User: The target is ribosomal RNA large subunit methyltransferase H from Bdellovibrionota: MKIRLFTVGKLKDQHLESLEQDYLKRLPAGFLEIKELKSRSEDVIAEGKDIIKETAGHHLVLLTENGKQRDSVQFSNWLDQLIQQPKPVALVIGGAAGFSKEIRDQAQEFCSLSLLTYPHKFARLILVEQLYRAYTIQTKHPYHK

The starting design is a 76-residue minibinder: SEPEELARRLTPAQLHARAYLALEAVKRRGGSGEAFEGVRRLFERIARLMAERDPEVSAEKLLPVFESSLRDIMAQ

Where do they meet?

Model: Binder helix 2 lies against the target's Pro119, Phe122, Leu125, Ile126 and Glu129, and helix 4 against its His15, Leu16, Leu19 and Asp22. A binder loop reaches the target's Arg26. All structures and outcomes here are computed, with no binding measurements behind them.

User: Take H16V, A59P and P64K. Binder His16 packs on target Phe122, Pro64 meets target His15, and Ala59 has no steady partner. Is this mutant expected to improve, impair or maintain binding?

Model: It is predicted to improve binding, and becomes the parent sequence. Val16 and Lys64 keep those partners and Pro59 stays free, while binder Lys61 gains target Ser18 and Leu19. Nonpolar valine may suit the aromatic ring better, though no mutation is isolated.

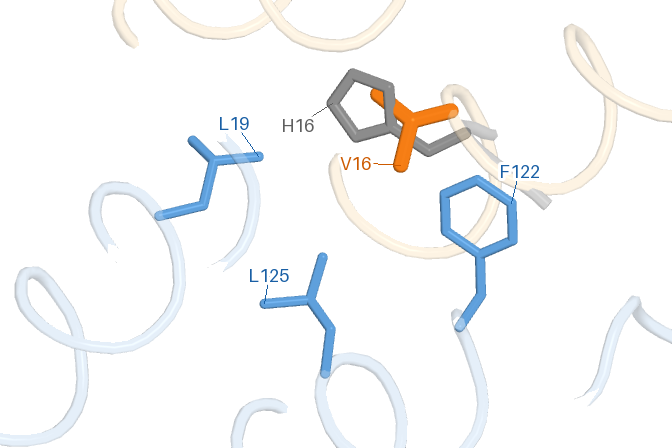
H16V, with the old side chain gray, the new one orange, and target Leu19, Phe122 and Leu125 blue. The close-ups each come from a single predicted structure, whose polar contacts are dashed; the text follows the consensus of the predictions, so the two can differ.

User: How does binding shift with A13K and R71K? Binder Ala13 nestles against target Leu125, Ile126 and Glu129; Arg71 has no steady contact.

Model: Predicted binding drops sharply. No reliable bound arrangement emerges, so contacts cannot explain it. Lysine may fit alanine's partly hydrophobic site poorly, but R71K could contribute.

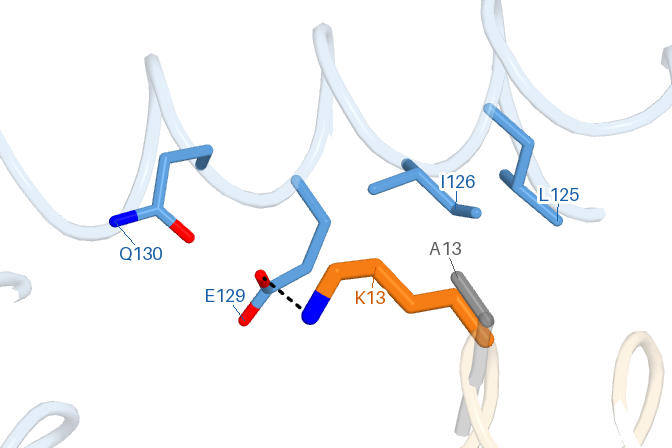
A13K beside target Leu125, Ile126 and Glu129.

User: Would I regret ordering T11L, R18F and L62F? Binder Thr11 hydrogen-bonds to target Glu129, Arg18 grazes target Tyr118, and Leu62 rests on target Leu19.

Model: Probably; modelled binding gets worse. The phenylalanines keep similar contacts. Leu11 touches target Glu129 and Arg133 but has no hydroxyl for the hydrogen bond, a plausible cost.

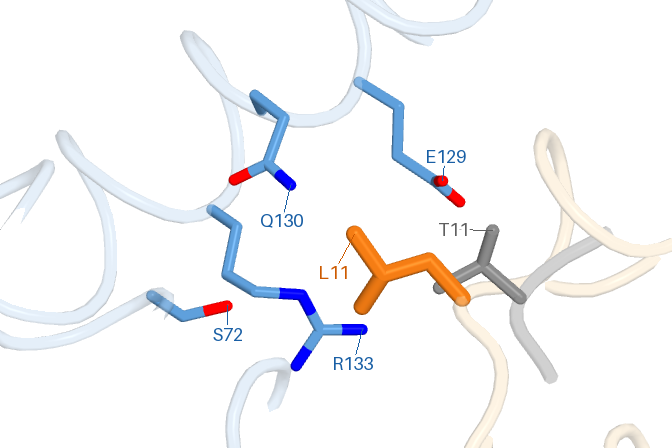
T11L near target Glu129 and Arg133.

User: What is the effect of A13E and Y20W? Binder Ala13 sits by target Leu125, Ile126 and Glu129, and Tyr20 on target Pro119 and Phe122.

Model: Neutral, by prediction, so the parent sequence stays. Glu13 hydrogen-bonds to target Tyr23, and Trp20 adds target Lys121. These gains may offset placing an acid near target Glu129 and losing hydrogen bonds from binder Thr11 and Ser68.

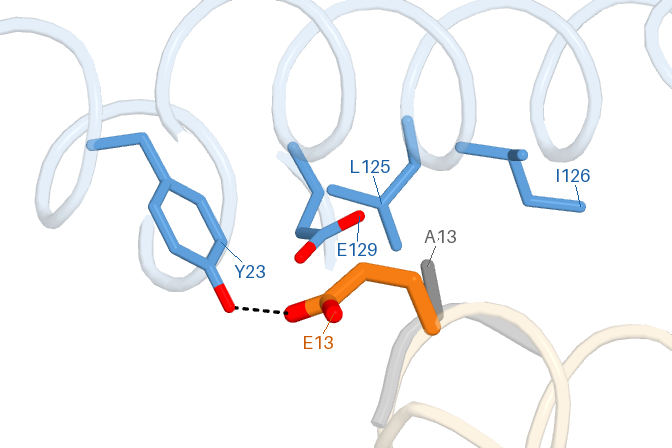
A13E among target Tyr23, Leu125, Ile126 and Glu129.

User: Would swapping in P12A and D54Y help? Binder Pro12 only brushes target Tyr23 and Glu129, and Asp54 target Tyr143.

Model: No, it is a lateral change in the predictions and is not kept. Ala12 makes a backbone hydrogen bond to target Glu129, while Tyr54 finds no lasting partner. Binder Glu56 trades its salt bridge with target Arg26 for contact with target Tyr132, perhaps an even exchange.

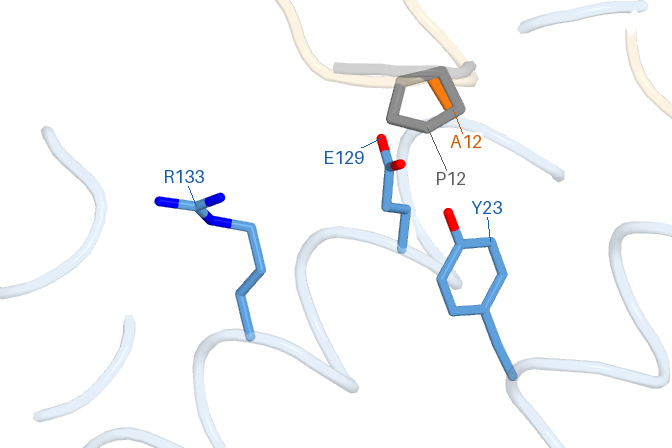
P12A near target Tyr23, Glu129 and Arg133.

User: Do V16F, R18I and V65Q make a better or worse binder? Binder Val16 meets target Phe122, Arg18 skims target Tyr118, and Val65 covers target His15, Leu16 and Leu19.

Model: A much worse one, as modelled. Phe16 adds target Leu16, Gln65 hydrogen-bonds to that residue's backbone, and Ile18 remains marginal. Despite the added contacts, larger side chains may crowd this hydrophobic patch, and binder Lys61 loses target Ser18.

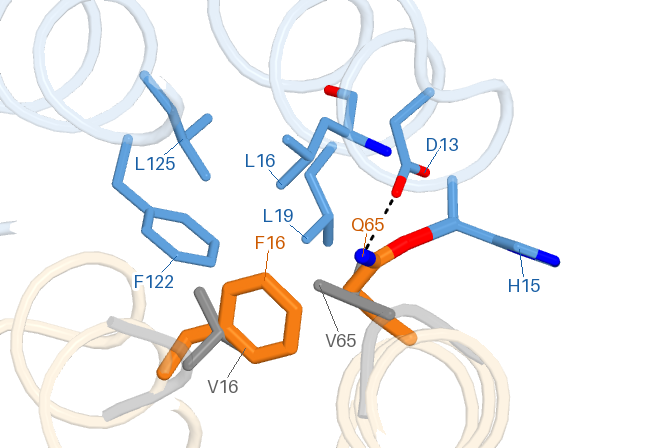
V65Q and V16F around target His15, Leu16, Leu19 and Phe122.

User: Estimate the effect of A35G and D72E. Binder Ala35 has no steady contact; Asp72 forms a salt bridge with target Lys121 near target Asp13.

Model: They are expected to maintain binding, and the parent sequence stands. Gly35 stays out of contact. Glu72 keeps the bridge without the nearby like charge, suggesting either acid serves.

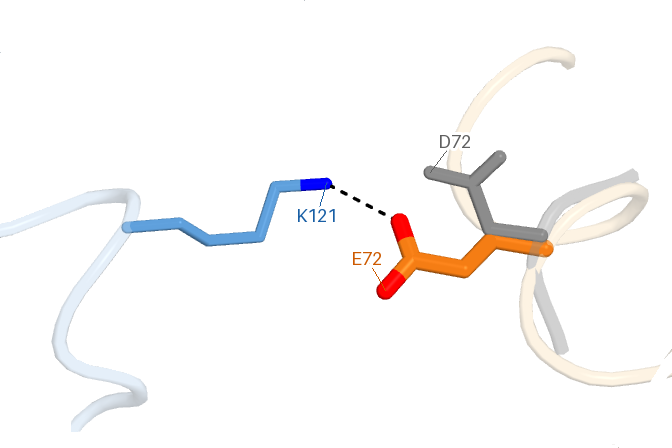
D72E with target Lys121.

User: Does binding shift with L21M and S58N? Binder Leu21 lies on target Pro119, and Ser58 has no regular partner.

Model: It is predicted to shift upward, making this mutant the parent sequence. Met21 spans target Tyr118 and Pro119, plausibly through its longer reach. Binder Gln14 also gains Tyr118, and binder Glu56 hydrogen-bonds to target Arg26 and Tyr132. Asn58 touches nothing steadily but might influence that binder loop.

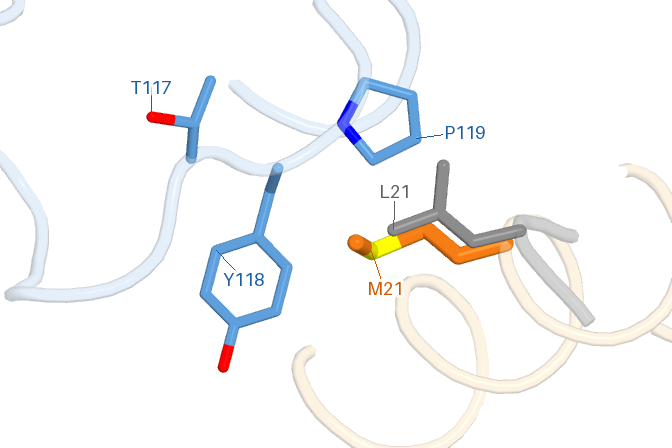
L21M beside target Thr117, Tyr118 and Pro119.

User: Would I regret E56P, S69Y and R71K? Binder Glu56 engages target Arg26, Tyr132 and Tyr143. Ser69 just reaches target Phe122, and Arg71 target His15.

Model: Probably; expected binding is far worse. Pro56 still touches target Arg26 and Tyr143 but loses the salt bridge and hydrogen bonds, a likely cost. Tyr69 gains target Asp13 and packs on Phe122, yet Lys71 and other helix 4 residues lose contacts.

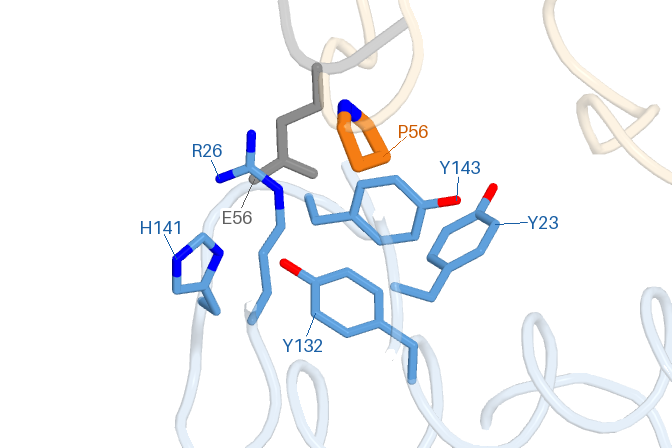
E56P near target Arg26, Tyr132 and Tyr143.

User: What about Q14H, K61R and L62F? Binder Gln14 touches target Tyr118, Lys61 engages target Ser18, Leu19 and Asp22, and Leu62 also meets Leu19.

Model: Negative, strongly so in the model. His14 adds target Ile126. Arg61 keeps the Asp22 salt bridge but loses its other partners and nears the positive target Lys25. Phe62 leaves Leu19 too, so uncovering that leucine may matter.

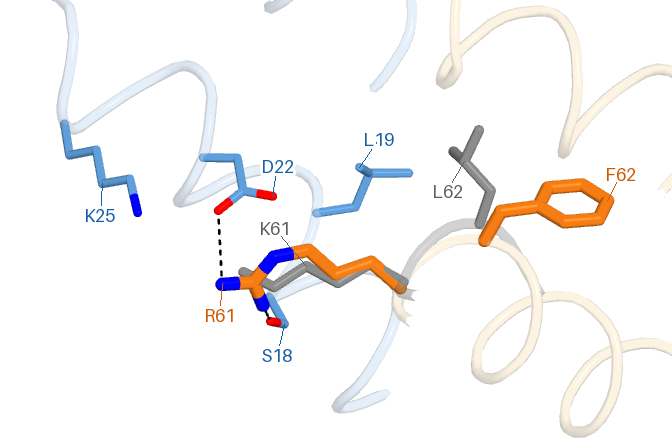
K61R and L62F by target Ser18, Leu19, Asp22 and Lys25.

User: Would swapping in M21V, K61N and K64Q help? Binder Met21 covers target Tyr118 and Pro119, Lys61 pairs with target Asp22, and Lys64 leans on target His15.

Model: No, it is a predicted setback. Val21 loses Tyr118, and Asn61 keeps only a hydrogen bond to Asp22. Lost reach and charge probably outweigh Gln64's new hydrogen bond to His15.

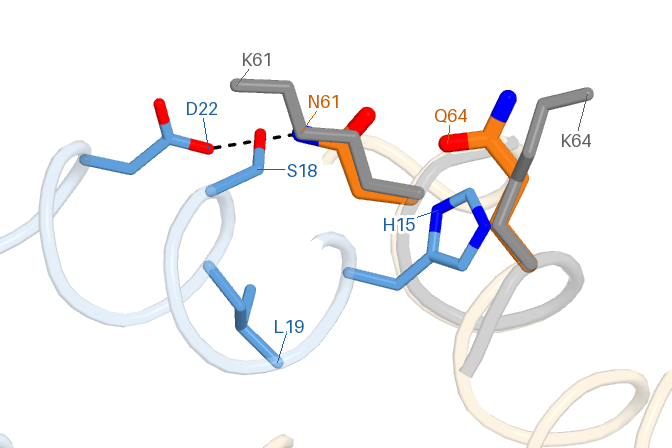
K61N and K64Q with target His15, Ser18, Leu19 and Asp22.

User: Better or worse with P12K and E56N? Binder Pro12 grazes target Tyr23, Glu129 and Tyr143; Glu56 bonds to target Arg26 and Tyr132.

Model: Worse, computationally. Lys12 gains a salt bridge with target Asp22, but binder Thr11 and Ala13 lose their hydrogen bonds to Glu129. Neutral Asn56 merely touches Arg26. Weakening both polar anchors may explain the decline.

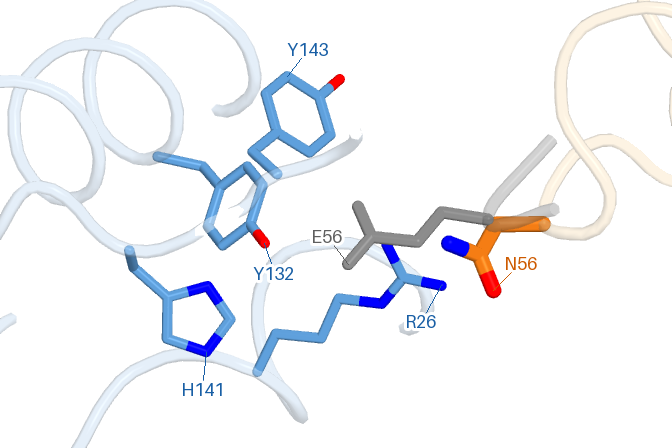
E56N near target Arg26, Tyr132 and Tyr143.

User: Estimate the effect of E2L, R18V and K64A. Binder Glu2 has no steady partner, Arg18 rests on target Tyr118, and Lys64 on target His15.

Model: They are predicted to impair binding greatly. None of the new residues holds a contact, and the binder shifts, losing its hydrogen bonds to target Glu129. The long side chains at 18 and 64 may help brace it.

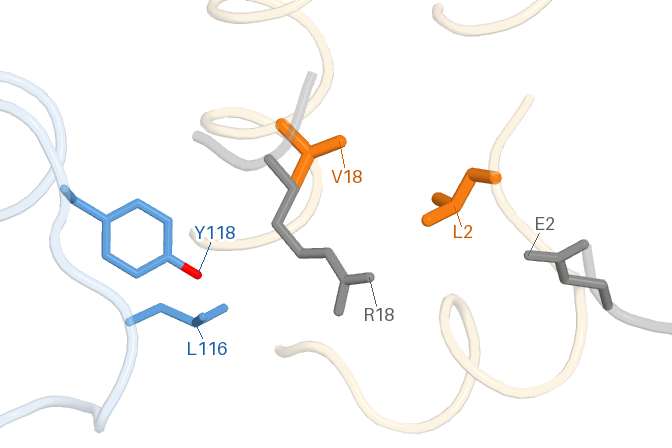
R18V and E2L, with target Leu116 and Tyr118.

User: How does binding shift with T11I and V16A? Binder Thr11 hydrogen-bonds to target Glu129, and Val16 packs against target Phe122.

Model: Steeply downward, by prediction. Ile11 touches target Ile126 and Glu129 without that bond. Ala16 still meets Phe122 but probably fills the space less well.

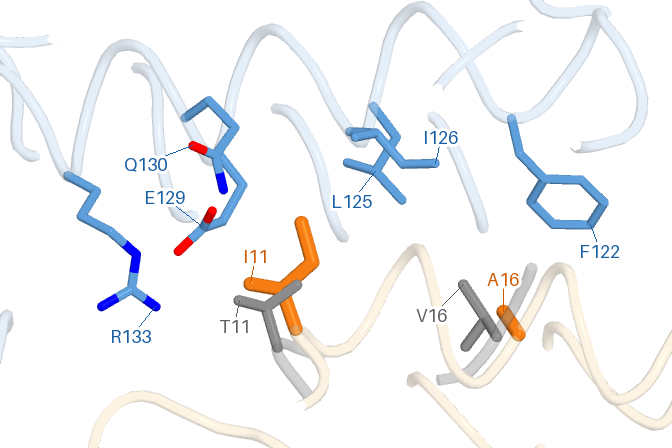
T11I and V16A near target Phe122, Ile126 and Glu129.

User: Would I regret A17S, V65N and D72T? Binder Ala17 touches target Tyr118 and Phe122, Val65 covers target His15, Leu16 and Leu19, and Asp72 pairs with target Lys121.

Model: Probably; computed binding worsens. Ser17 loses Tyr118, Asn65 loses Leu16, and Thr72 gives up the salt bridge. Polar side chains may suit the two hydrophobic spots poorly.

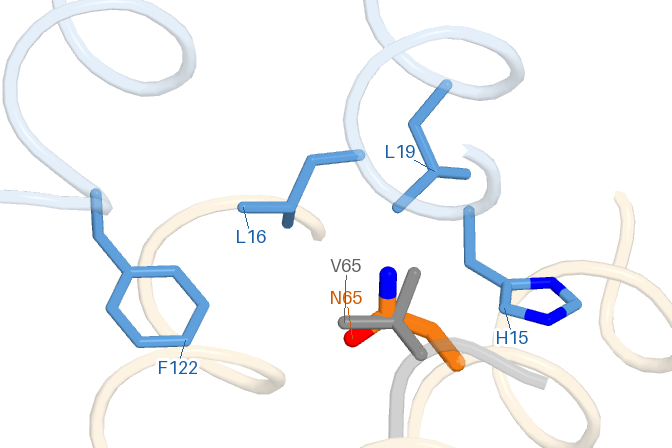
V65N with target His15, Leu16, Leu19 and Phe122.

User: What do R18Q and L62I do? Binder Arg18 lies on target Tyr118, and Leu62 on target Leu19.

Model: Negative, the predictions say. Gln18 hardly reaches Tyr118, and both Ile62 and binder Val65 lose Leu19. Isoleucine is as hydrophobic as leucine, so shape may matter here.

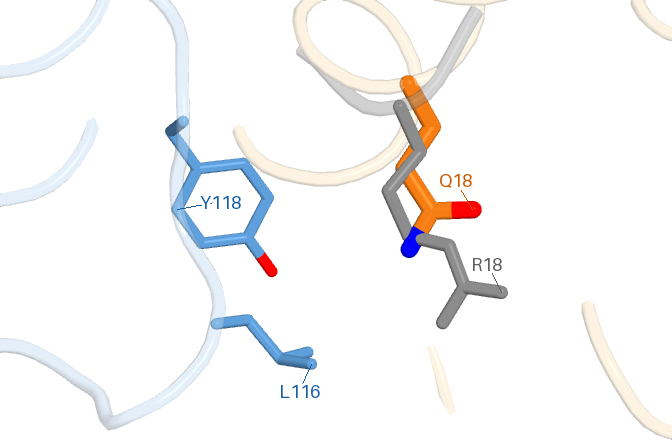
R18Q beside target Leu116 and Tyr118.

User: Would swapping in A13E, L62N and R71K help? Binder Ala13 meets target Leu125, Ile126 and Glu129, Leu62 meets target Leu19, and Arg71 brushes target His15.

Model: No, it is a large predicted setback. Glu13 again bonds to target Tyr23 while nearing Glu129, Asn62 scarcely touches Leu19, and Lys71 has no partner. Since A13E is tolerated alongside Y20W, L62N is a suspect. So is R71K: every mutant carrying it fares far worse, though its contacts offer little explanation.

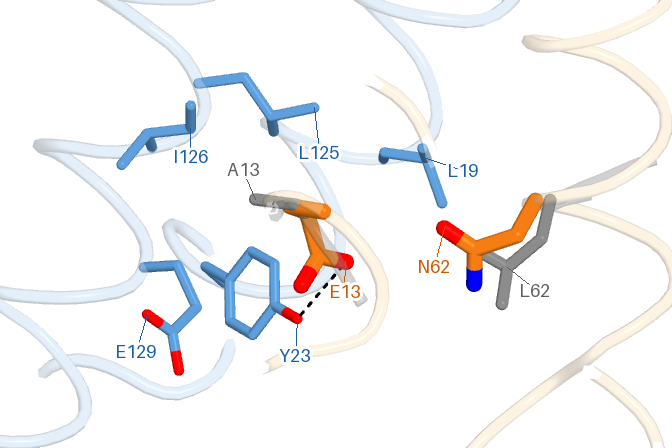
A13E and L62N with target Leu19, Tyr23 and Glu129.

User: Which design comes out best overall?

Model: The one carrying H16V, L21M, S58N, A59P and P64K: SEPEELARRLTPAQLVARAYMALEAVKRRGGSGEAFEGVRRLFERIARLMAERDPEVNPEKLLKVFESSLRDIMAQ

Its predicted binding is far better than the starting design's, with a confidently modelled interface.

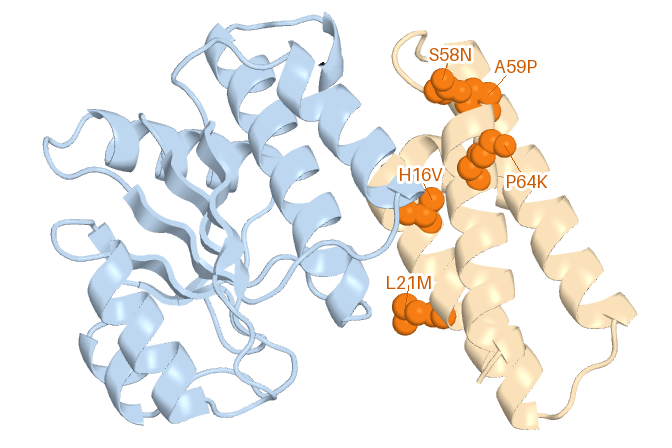
The final complex, target pale blue and binder pale orange, with side chains changed from the start as orange spheres.

User: What does this target want from a binder?

Model: The predictions favor close nonpolar packing flanked by polar anchors, though mutations always come in groups, so individual roles are inferred. Binder Val16, Ala17, Tyr20 and Met21 cover the target's Tyr118, Pro119 and Phe122, while binder Leu62 and Val65 cover its Leu19. Alanine suits binder position 13, and long side chains suit 18 and 64.

For anchors, they favor the hydroxyl of binder Thr11 at target Glu129, binder Glu56 at target Arg26, binder Lys61 at target Asp22, and an acid at binder position 72 facing target Lys121.

They argue against hydrophobic replacements at binder position 11, lysine at 13, phenylalanine or alanine at 16, removing the charge at 56 or 61, and polar residues at 62 or 65. R71K also warrants caution.